Target, a flagellar protein of the FliO/FliZ family from the bacterium Neptunomonas (possibly one domain of it): MTWFVLVVIVMAGLGYWNWQKTQDQLQVLRNSSFNITADLKGEPRLVIDSTQRQLALVSPQGYRIIPMSAIVHSEMEFDRGVQIDKNFRIELQLIMSERSAGPVVYENETLARAALEKLHSALR
Starting binder, a 68-residue minibinder: SLEEIEALEKELEEAKARYYDLSALYFKALREGSPEADEIAYKIRQVKKEAAFILELLEEAVEAEEAN

The predicted pose of the binder on its target:
């Protein structure tokens, strides 16, 4: 019993610390010239600046700003599961990089698809 | 040459515009339950192939320009 409770407390503390670090990075981004016009959530957190036509991926470790002009296309992807598909994510294909940006992971298909639609509307 | 690079960048931007226009139509078709959603998805795949080809040509043009 006692050991199990300690594990739960440590896991909750690590989860809170990670969330706090992401909030810190969002605040740094807000204090810069980045104007968040939409929050598409996800992990890493995907935020949109429609006024400067850029987006950012925000994680506990930092943020990465990507100009919309650098994005060729974006798609929802997922893994086949036993009874249901899983690991829904958005991948960003960039013009000048061998690596895609992302993945931006979502809890389910509905959330990923909603984020993708908003992303495509902003990239238009 | 720089002229070729600029032309390819313009072609890529035009392909991207078509991709996002088709995406808007696709999401609309999905919300309405329209059978045309499959046709629109096919067009999206073709535009993605076009964009990938343009990107390859652009990379080759940039490499050629750097060699000079």
């Amino acid at each position: 019993m006692t050991w199990f409770v300690l594990v739960v407390i440590v896991m909750a503390g690590l989860g809170y610390w990670n969330w706090q670090k992401t909030q810190d990075q969002l605040q740094v981004l807000r204090n810069s010239s980045f104007n968040i016009t939409a929050d598409l959530k996800g992990e890493p957190r995907l935020v949109i600046d429609s006024t400067q036509r850029q987006l950012a991926l925000v994680s506990p470790q930092g943020y990465r700003i990507i100009p919309m002009s650098a994005i060729v296309h974006s798609e929802m992807e997922f893994d086949r599961g036993v009874q249901i598909d899983k690991n829904f994510r958005i991948e960003l294909q960039l013009i000048m990089s061998e690596r895609s940006a992302g993945p931006v992971v979502y809890e389910n298909e509905t959330l990923a698809r909603a984020a993708l639609e908003k992303l495509h509307s902003a990239l238009r | 040459s720089l002229e070729e690079i600029e032309a390819l960048e313009k072609e890529l931007e035009e392909a991207k515009a078509r991709y996002y226009d088709l995406s808007a139509l696709y999401f609309k078709a999905l919300r309405e339950g329209s059978p045309e959603a499959d046709e629109i998805a096919y067009k999206i795949r073709q535009v993605k192939k076009e964009a990938a080809f343009i990107l390859e040509l652009l990379e080759e043009a940039v490499e050629a320009e750097e060699a000079n």

Every structure and every binding effect described here is computed; none has been measured.

The binder meets the target with two helices. The site on the target combines a helix carrying Arg113, Leu116, Glu117, His120 and Leu123, a strand running from Val72 to Glu75, and loop residues including Ile71, Ile95 and Arg124. It therefore offers greasy patches, charges of both signs and exposed backbone.

In the starting model, binder helix 1 does most of the work. Leu12 and Lys16 sit near Val72, Tyr19 reaches His73, Ser74 and Glu75, and Tyr20, Ser23 and Phe27 line up along the target's helix. Asp21 and Arg31 form salt bridges with Arg124 and Glu117. From helix 2, Lys48 pairs with Glu75, while Leu55 and Leu58 rest on Ile95.

Each step below tests one or two swaps on the current lead, which at first is the starting design.

### Step 1: Tyr20Ile + Glu59Gln

Tyr20, in helix 1, lies against the target's His120, Leu123 and Arg124. Glu59, in helix 2, has no steady partner on the target. The swaps replace an aromatic ring with a smaller aliphatic chain, and a charged side chain with a neutral one.

Computed binding goes down sharply, and the model no longer settles on a dependable arrangement. The lead stays as it is. Losing the ring at 20 may be the cause, but the two swaps are not separated.

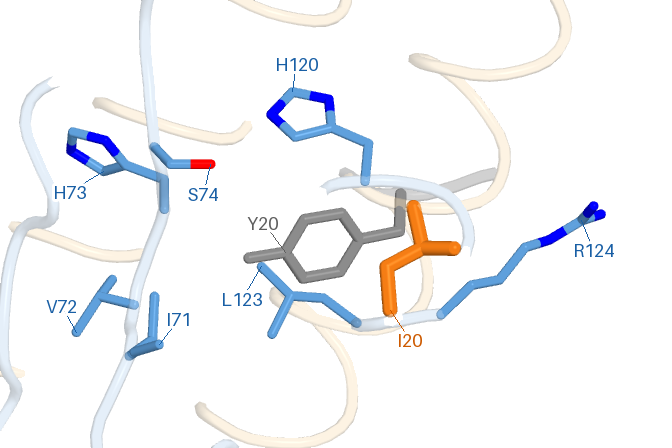
Tyr20Ile laid onto the earlier design's pose, near target residues His120, Leu123 and Arg124; the old side chain is gray, the new one orange and the target's residues blue. Only one of the repeated predictions is pictured each time, with dashes for its possible hydrogen bonds; the text counts only contacts that most of the models share.

### Step 2: Lys16Met + Tyr20Leu

Lys16 hydrogen-bonds to the target's backbone at Ser69 and Ile71, and its chain lies along Val72. Tyr20 is again the residue against His120, Leu123 and Arg124. Both replacements are flexible and hydrophobic.

The modelled interface deteriorates badly, with no reliable placement of the binder, so the starting design remains the lead. Methionine cannot replace lysine's polar contacts and leucine has no ring. Either loss could contribute.

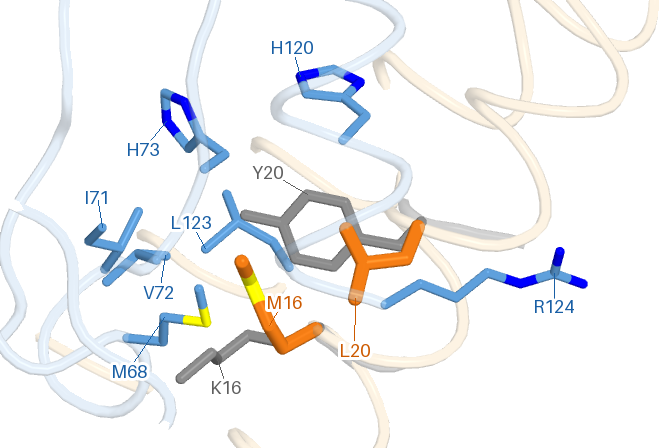
Lys16Met and Tyr20Leu laid onto the earlier design's pose, near target residues Ser69's neighbors Met68 and Ile71, with Val72, His120, Leu123 and Arg124.

### Step 3: Tyr20Gln

This swap changes position 20 alone. Glutamine can hydrogen-bond, as tyrosine can, but it is smaller and not aromatic.

The swap is predicted to weaken binding severely, again without a trustworthy pose, and the lead is unchanged. With no partner swap to share the blame, the loss belongs to position 20. The likely reason is that a polar chain without a ring is a poor substitute for tyrosine's broad face.

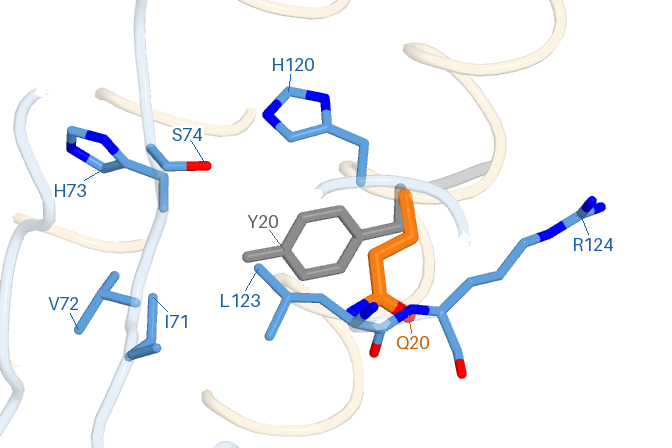
Tyr20Gln laid onto the earlier design's pose, near target residues His120, Leu123 and Arg124.

### Step 4: Ile5Leu

Ile5 sits near the start of helix 1 and makes no steady contact with the target. Leucine has the same atoms in a different branching pattern.

Computed binding is essentially unchanged, and the lead stays put. Leu5 finds no target partner either, which fits a conservative swap away from the interface.

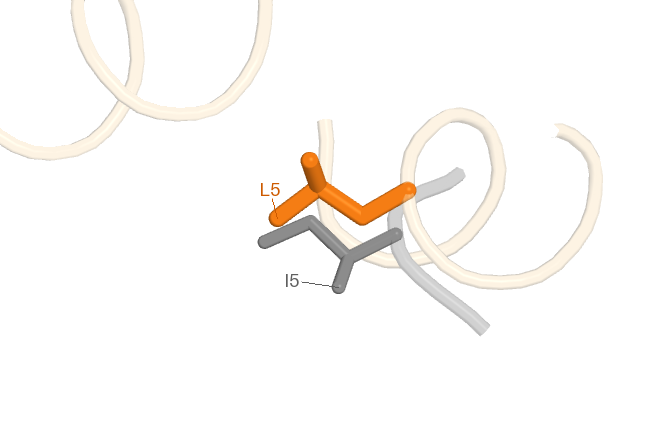
Ile5Leu, with no target residue close enough to be drawn.

### Step 5: Phe27Lys

Phe27, further along helix 1, nestles against the target's Arg113, Leu116 and Glu117. Lysine exchanges its aromatic ring for a long, positively charged chain.

The predicted interface falls apart, so the swap is dropped. A charge is probably a poor replacement for a hydrophobic ring beside Leu116, and it also brings a like charge close to Arg113.

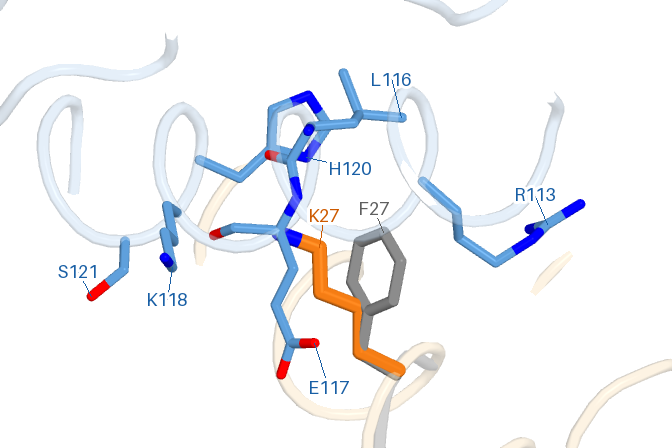
Phe27Lys laid onto the earlier design's pose, near target residues Arg113, Leu116 and Glu117.

### Step 6: Leu55Ile + Glu59His

Both positions are in helix 2. Leu55 rests on the target's Ile95, while Glu59 still lacks a steady partner. One swap reshapes a hydrophobic side chain; the other turns an acid into an aromatic, polar residue.

The modelled interface improves, and this double variant becomes the current lead. Ile55 now touches Val72, and His59 hydrogen-bonds to the backbone of Ile95 while resting on Met96. Leu58 loses its firm contact with Ile95. The new contacts of His59 plausibly help, though the pair was tested only together.

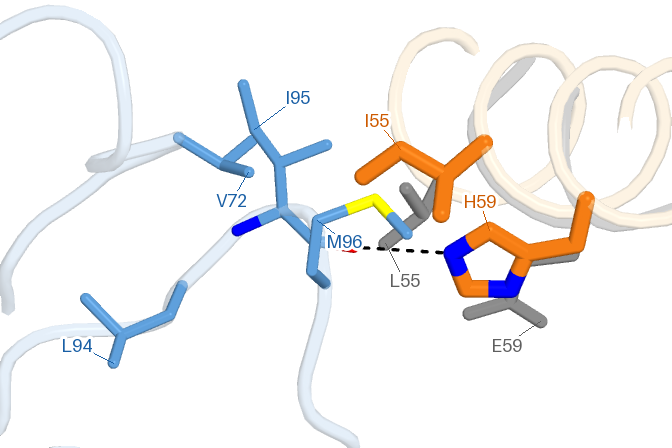
Leu55Ile and Glu59His, near target residues Val72, Ile95 and Met96.

### Step 7: Phe27Leu + Leu58Phe

Phe27 keeps its place against Arg113, Leu116 and Glu117, whereas Leu58 in helix 2 now only grazes Ile95. The swaps remove a ring from one position and add one at the other.

Computed binding goes down steeply and no dependable pose remains; the lead from step 6 holds. Leucine is hydrophobic but smaller than phenylalanine, so it may fill the space at 27 poorly. The bulkier residue at 58 could equally be at fault.

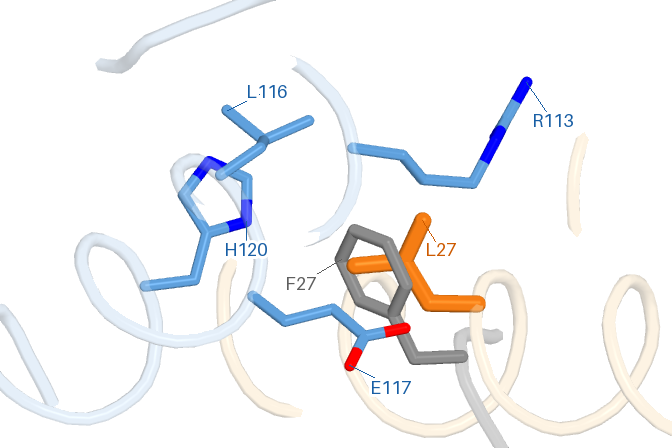
Phe27Leu, near target residues Arg113, Leu116, Glu117 and His120.

### Step 8: Glu13Phe + Asp21Glu

Glu13 in helix 1 makes no steady target contact. Asp21 forms a salt bridge with the target's Arg124. Here a charge gives way to a large ring at 13, while the acid at 21 gains length but keeps its charge.

The pair is predicted to weaken binding, so the lead is retained. Phe13 finds no partner, and Glu21 has only a faint touch on Arg124 instead of the salt bridge. The lost charge pairing is a reasonable suspect, but Phe13 cannot be cleared.

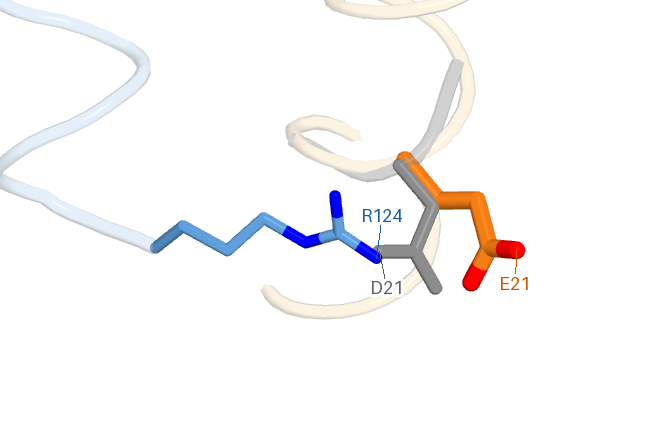
Asp21Glu, near target residue Arg124.

### Step 9: Tyr20Ile + Arg31Lys

Tyr20 covers His120, Leu123 and Arg124, and Arg31 forms a salt bridge with the target's Glu117. Isoleucine returns at 20, now on the newer lead, while lysine preserves the positive charge at 31.

The computed interface collapses once more, leaving the lead in place. The missing ring at 20 could account for it, in line with step 3, so this says little about whether lysine can serve at 31.

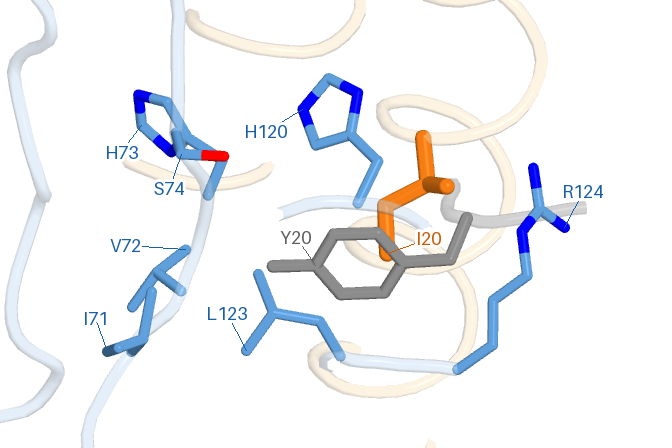
Tyr20Ile, near target residues His120, Leu123 and Arg124.

### Step 10: Leu30Met

Leu30, late in helix 1, makes only a light touch on the target's Arg113. Methionine is also hydrophobic, but unbranched and more flexible.

Computed binding holds about level, and the lead does not change. Met30 has no steady target contact, so little seems to depend on that light touch.

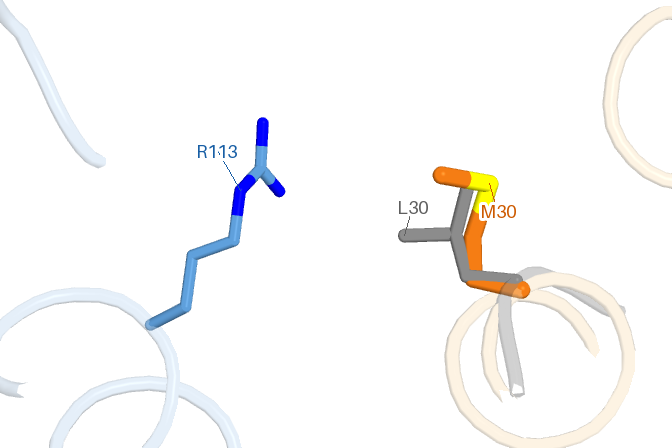
Leu30Met, near target residue Arg113.

### Step 11: Glu13Gln

Glu13 is changed by itself this time. Glutamine is nearly the same size but carries no charge.

The prediction barely moves, and the lead carries on as before. Neither residue has a steady target partner, so the charge at 13 appears to matter little.

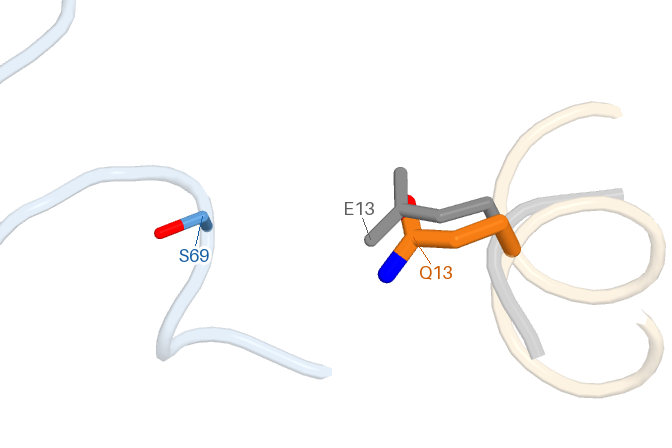
Glu13Gln, near target residue Ser69.

### Step 12: Glu13Leu + His59Tyr

Glu13 has no steady contact. His59, part of the lead since step 6, hydrogen-bonds to the backbone of Ile95 and lies on Met96. The swaps put a hydrophobic residue at 13 and a larger aromatic one at 59.

The modelled interface deteriorates, and the lead stands. Leu13 gains nothing on the target. Tyr59 still covers Met96, but its hydrogen bond moves to the backbone of Ser97. Tyrosine's greater size may disturb the fit, though Leu13 could also contribute.

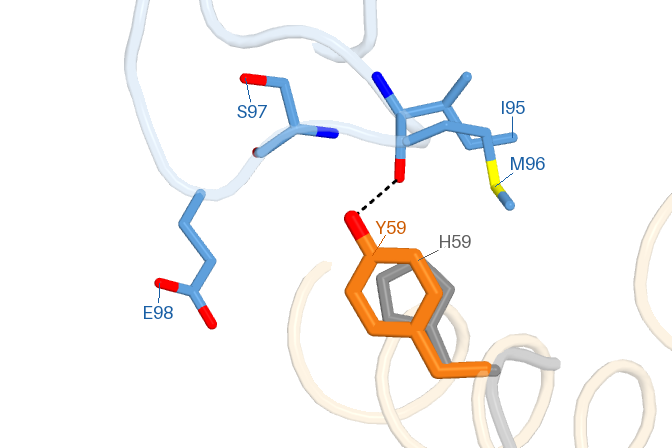
His59Tyr, near target residues Ile95, Met96 and Ser97.

### Step 13: Tyr20Phe + Ser23Ala

Tyr20 has its usual neighbors, His120, Leu123 and Arg124. Ser23, one turn along helix 1, hydrogen-bonds to His120 and lies against it. Both swaps remove a hydroxyl group, and the first keeps the ring.

Together they are predicted to weaken binding, and the lead survives. Phe20 keeps all of tyrosine's listed contacts, and Phe27 gains one with His120, but Ala23 merely skims that histidine. Losing serine's hydrogen bond is the clearest visible change, although the missing hydroxyl at 20 may matter too.

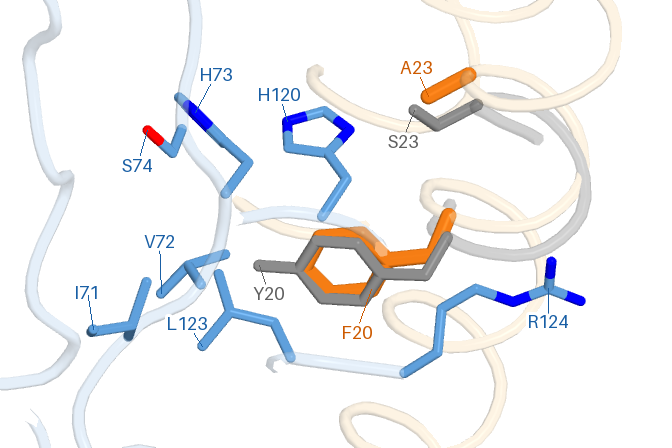
Tyr20Phe and Ser23Ala, near target residues His120, Leu123 and Arg124.

### Step 14: Ile55Val

Ile55, in helix 2, rests on the target's Val72. Valine is also branched and hydrophobic, but one carbon shorter.

Computed binding goes up, and the design with Val55 becomes the current lead. The new residue touches Val72 just as the old one did, so the contacts do not explain the gain. A slightly better fit for the smaller side chain is only a possibility.

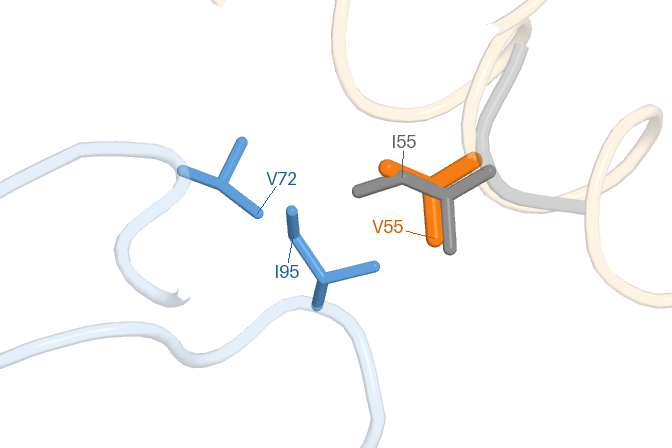
Ile55Val, near target residues Val72 and Ile95.

### Step 15: Glu13Leu + His59Leu

Leucine appears at both positions. Glu13 has no steady contact, and His59 in this lead hydrogen-bonds to the backbone of Ile95.

The predicted interface gets worse, so the step 14 design remains the lead. Leu59 rests on Met96 but cannot form the hydrogen bond, which may explain the loss. Leu13, again without a partner, leaves some doubt.

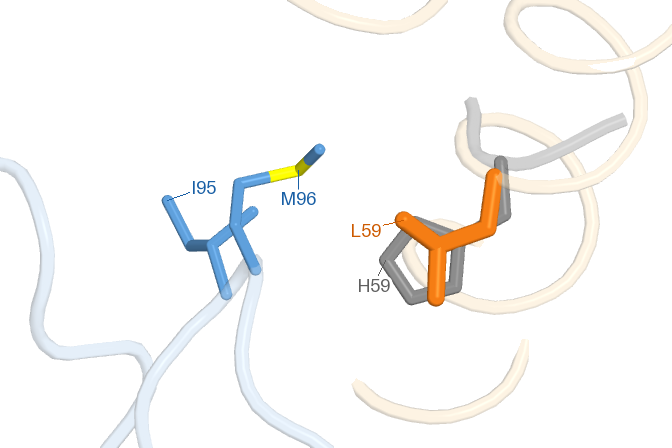
His59Leu, near target residues Ile95 and Met96.

### Step 16: Asp21Gln + Arg31Gln

Asp21 pairs with the target's Arg124, and Arg31 with its Glu117. Glutamine is polar but uncharged, so both salt bridges are removed at once.

Computed binding plunges and the pose can no longer be trusted; the lead is kept. Loss of charge pairing is the natural inference, but the test cannot say which salt bridge matters more.

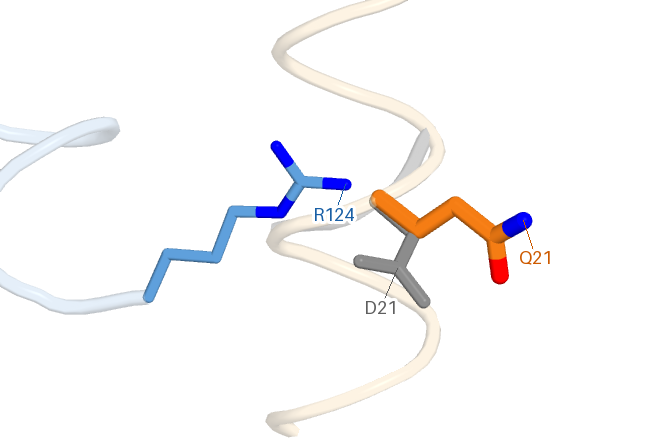
Asp21Gln laid onto the earlier design's pose, near target residue Arg124.

### Step 17: Tyr26Trp + Ala51Met

Tyr26 in helix 1 only brushes the target's Arg113, and Ala51 in helix 2 only brushes Val72. Both swaps install larger side chains.

The pair is predicted to strengthen binding, and it becomes the current lead. Met51 now lies against Val72 and His73, while Trp26 has no steady target contact. Lys16 gives up its hydrogen bond to the backbone of Ser69 but keeps the one to Ile71. The added hydrophobic reach of Met51 is a likely source of the gain, without ruling out a part for Trp26.

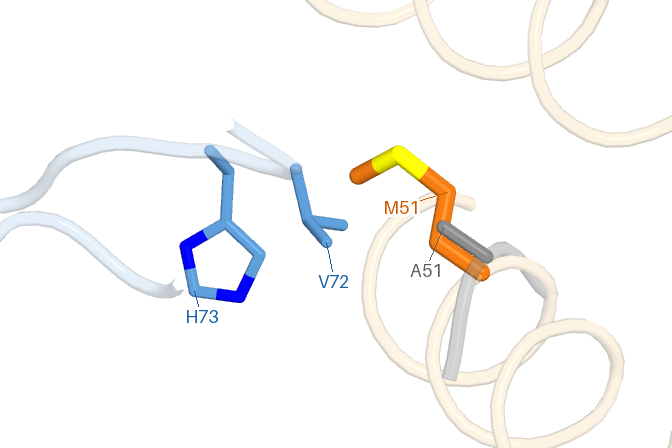
Ala51Met, near target residues Val72 and His73.

### Step 18: Lys16Ile + Leu58Glu

Lys16 hydrogen-bonds to the backbone of Ile71 and lies along Val72. Leu58 lightly touches Ile95. One swap replaces a charged chain with a hydrophobic one, and the other does the reverse.

The modelled interface breaks down, and the step 17 design stays in front. Isoleucine cannot make lysine's hydrogen bond, and glutamate places a charge near a hydrophobic residue; either could be responsible.

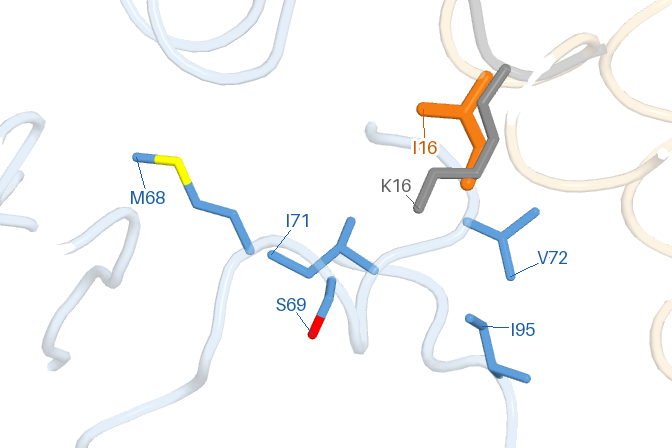
Lys16Ile laid onto the earlier design's pose, near target residues Ser69, Ile71, Val72 and Ile95.

### The final design

The overall best is the design from step 17, which carries Tyr26Trp, Ala51Met, Leu55Val and Glu59His. Its computed binding is far better than the starting design's.

Final binder: SLEEIEALEKELEEAKARYYDLSALWFKALREGSPEADEIAYKIRQVKKEMAFIVELLHEAVEAEEAN

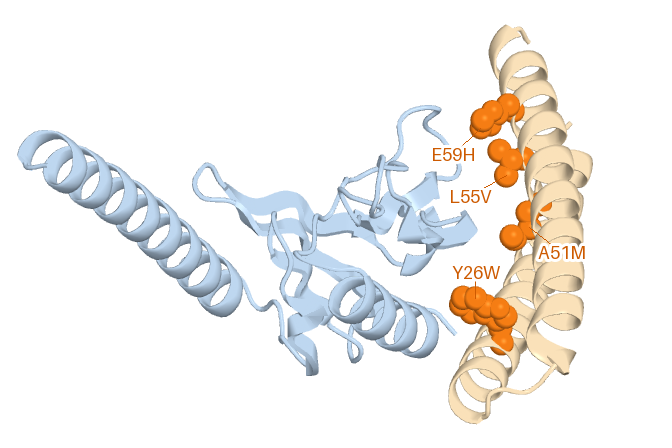
The whole final complex, with the target pale blue, the binder pale orange and the side chains that differ from the start shown as orange spheres.

### What this target wants from a binder

The predictions favor keeping helix 1 largely intact along the target's helix. Position 20 wants an aromatic residue against His120, Leu123 and Arg124: glutamine fails there alone, and isoleucine and leucine fail in pairs. Phenylalanine keeps the contacts, but its paired test still loses ground. Position 27 also favors phenylalanine. Lysine is clearly unsuitable there, and leucine looks doubtful.

Polar and charged partners matter as well. The best model keeps Asp21 with Arg124, Arg31 with Glu117, Ser23 with His120, and Lys16 with the backbone of Ile71. Swaps at these positions all came in losing pairs, so their separate weights remain uncertain.

Helix 2 is where the improvements gather. A small branched residue, valine, is favored at 55 near Val72. Histidine at 59 and methionine at 51 look useful for reaching Ile95 and Met96, and Val72 and His73, though each arrived with another swap. Positions 5, 13 and 30 tolerate the mild swaps tried alone, but hydrophobic residues at 13 appear only in losing pairs and gain no target contact. The predictions advise against stripping away aromatic rings or charge partners, and against assuming that added greasy bulk will help unless it finds a place on the target.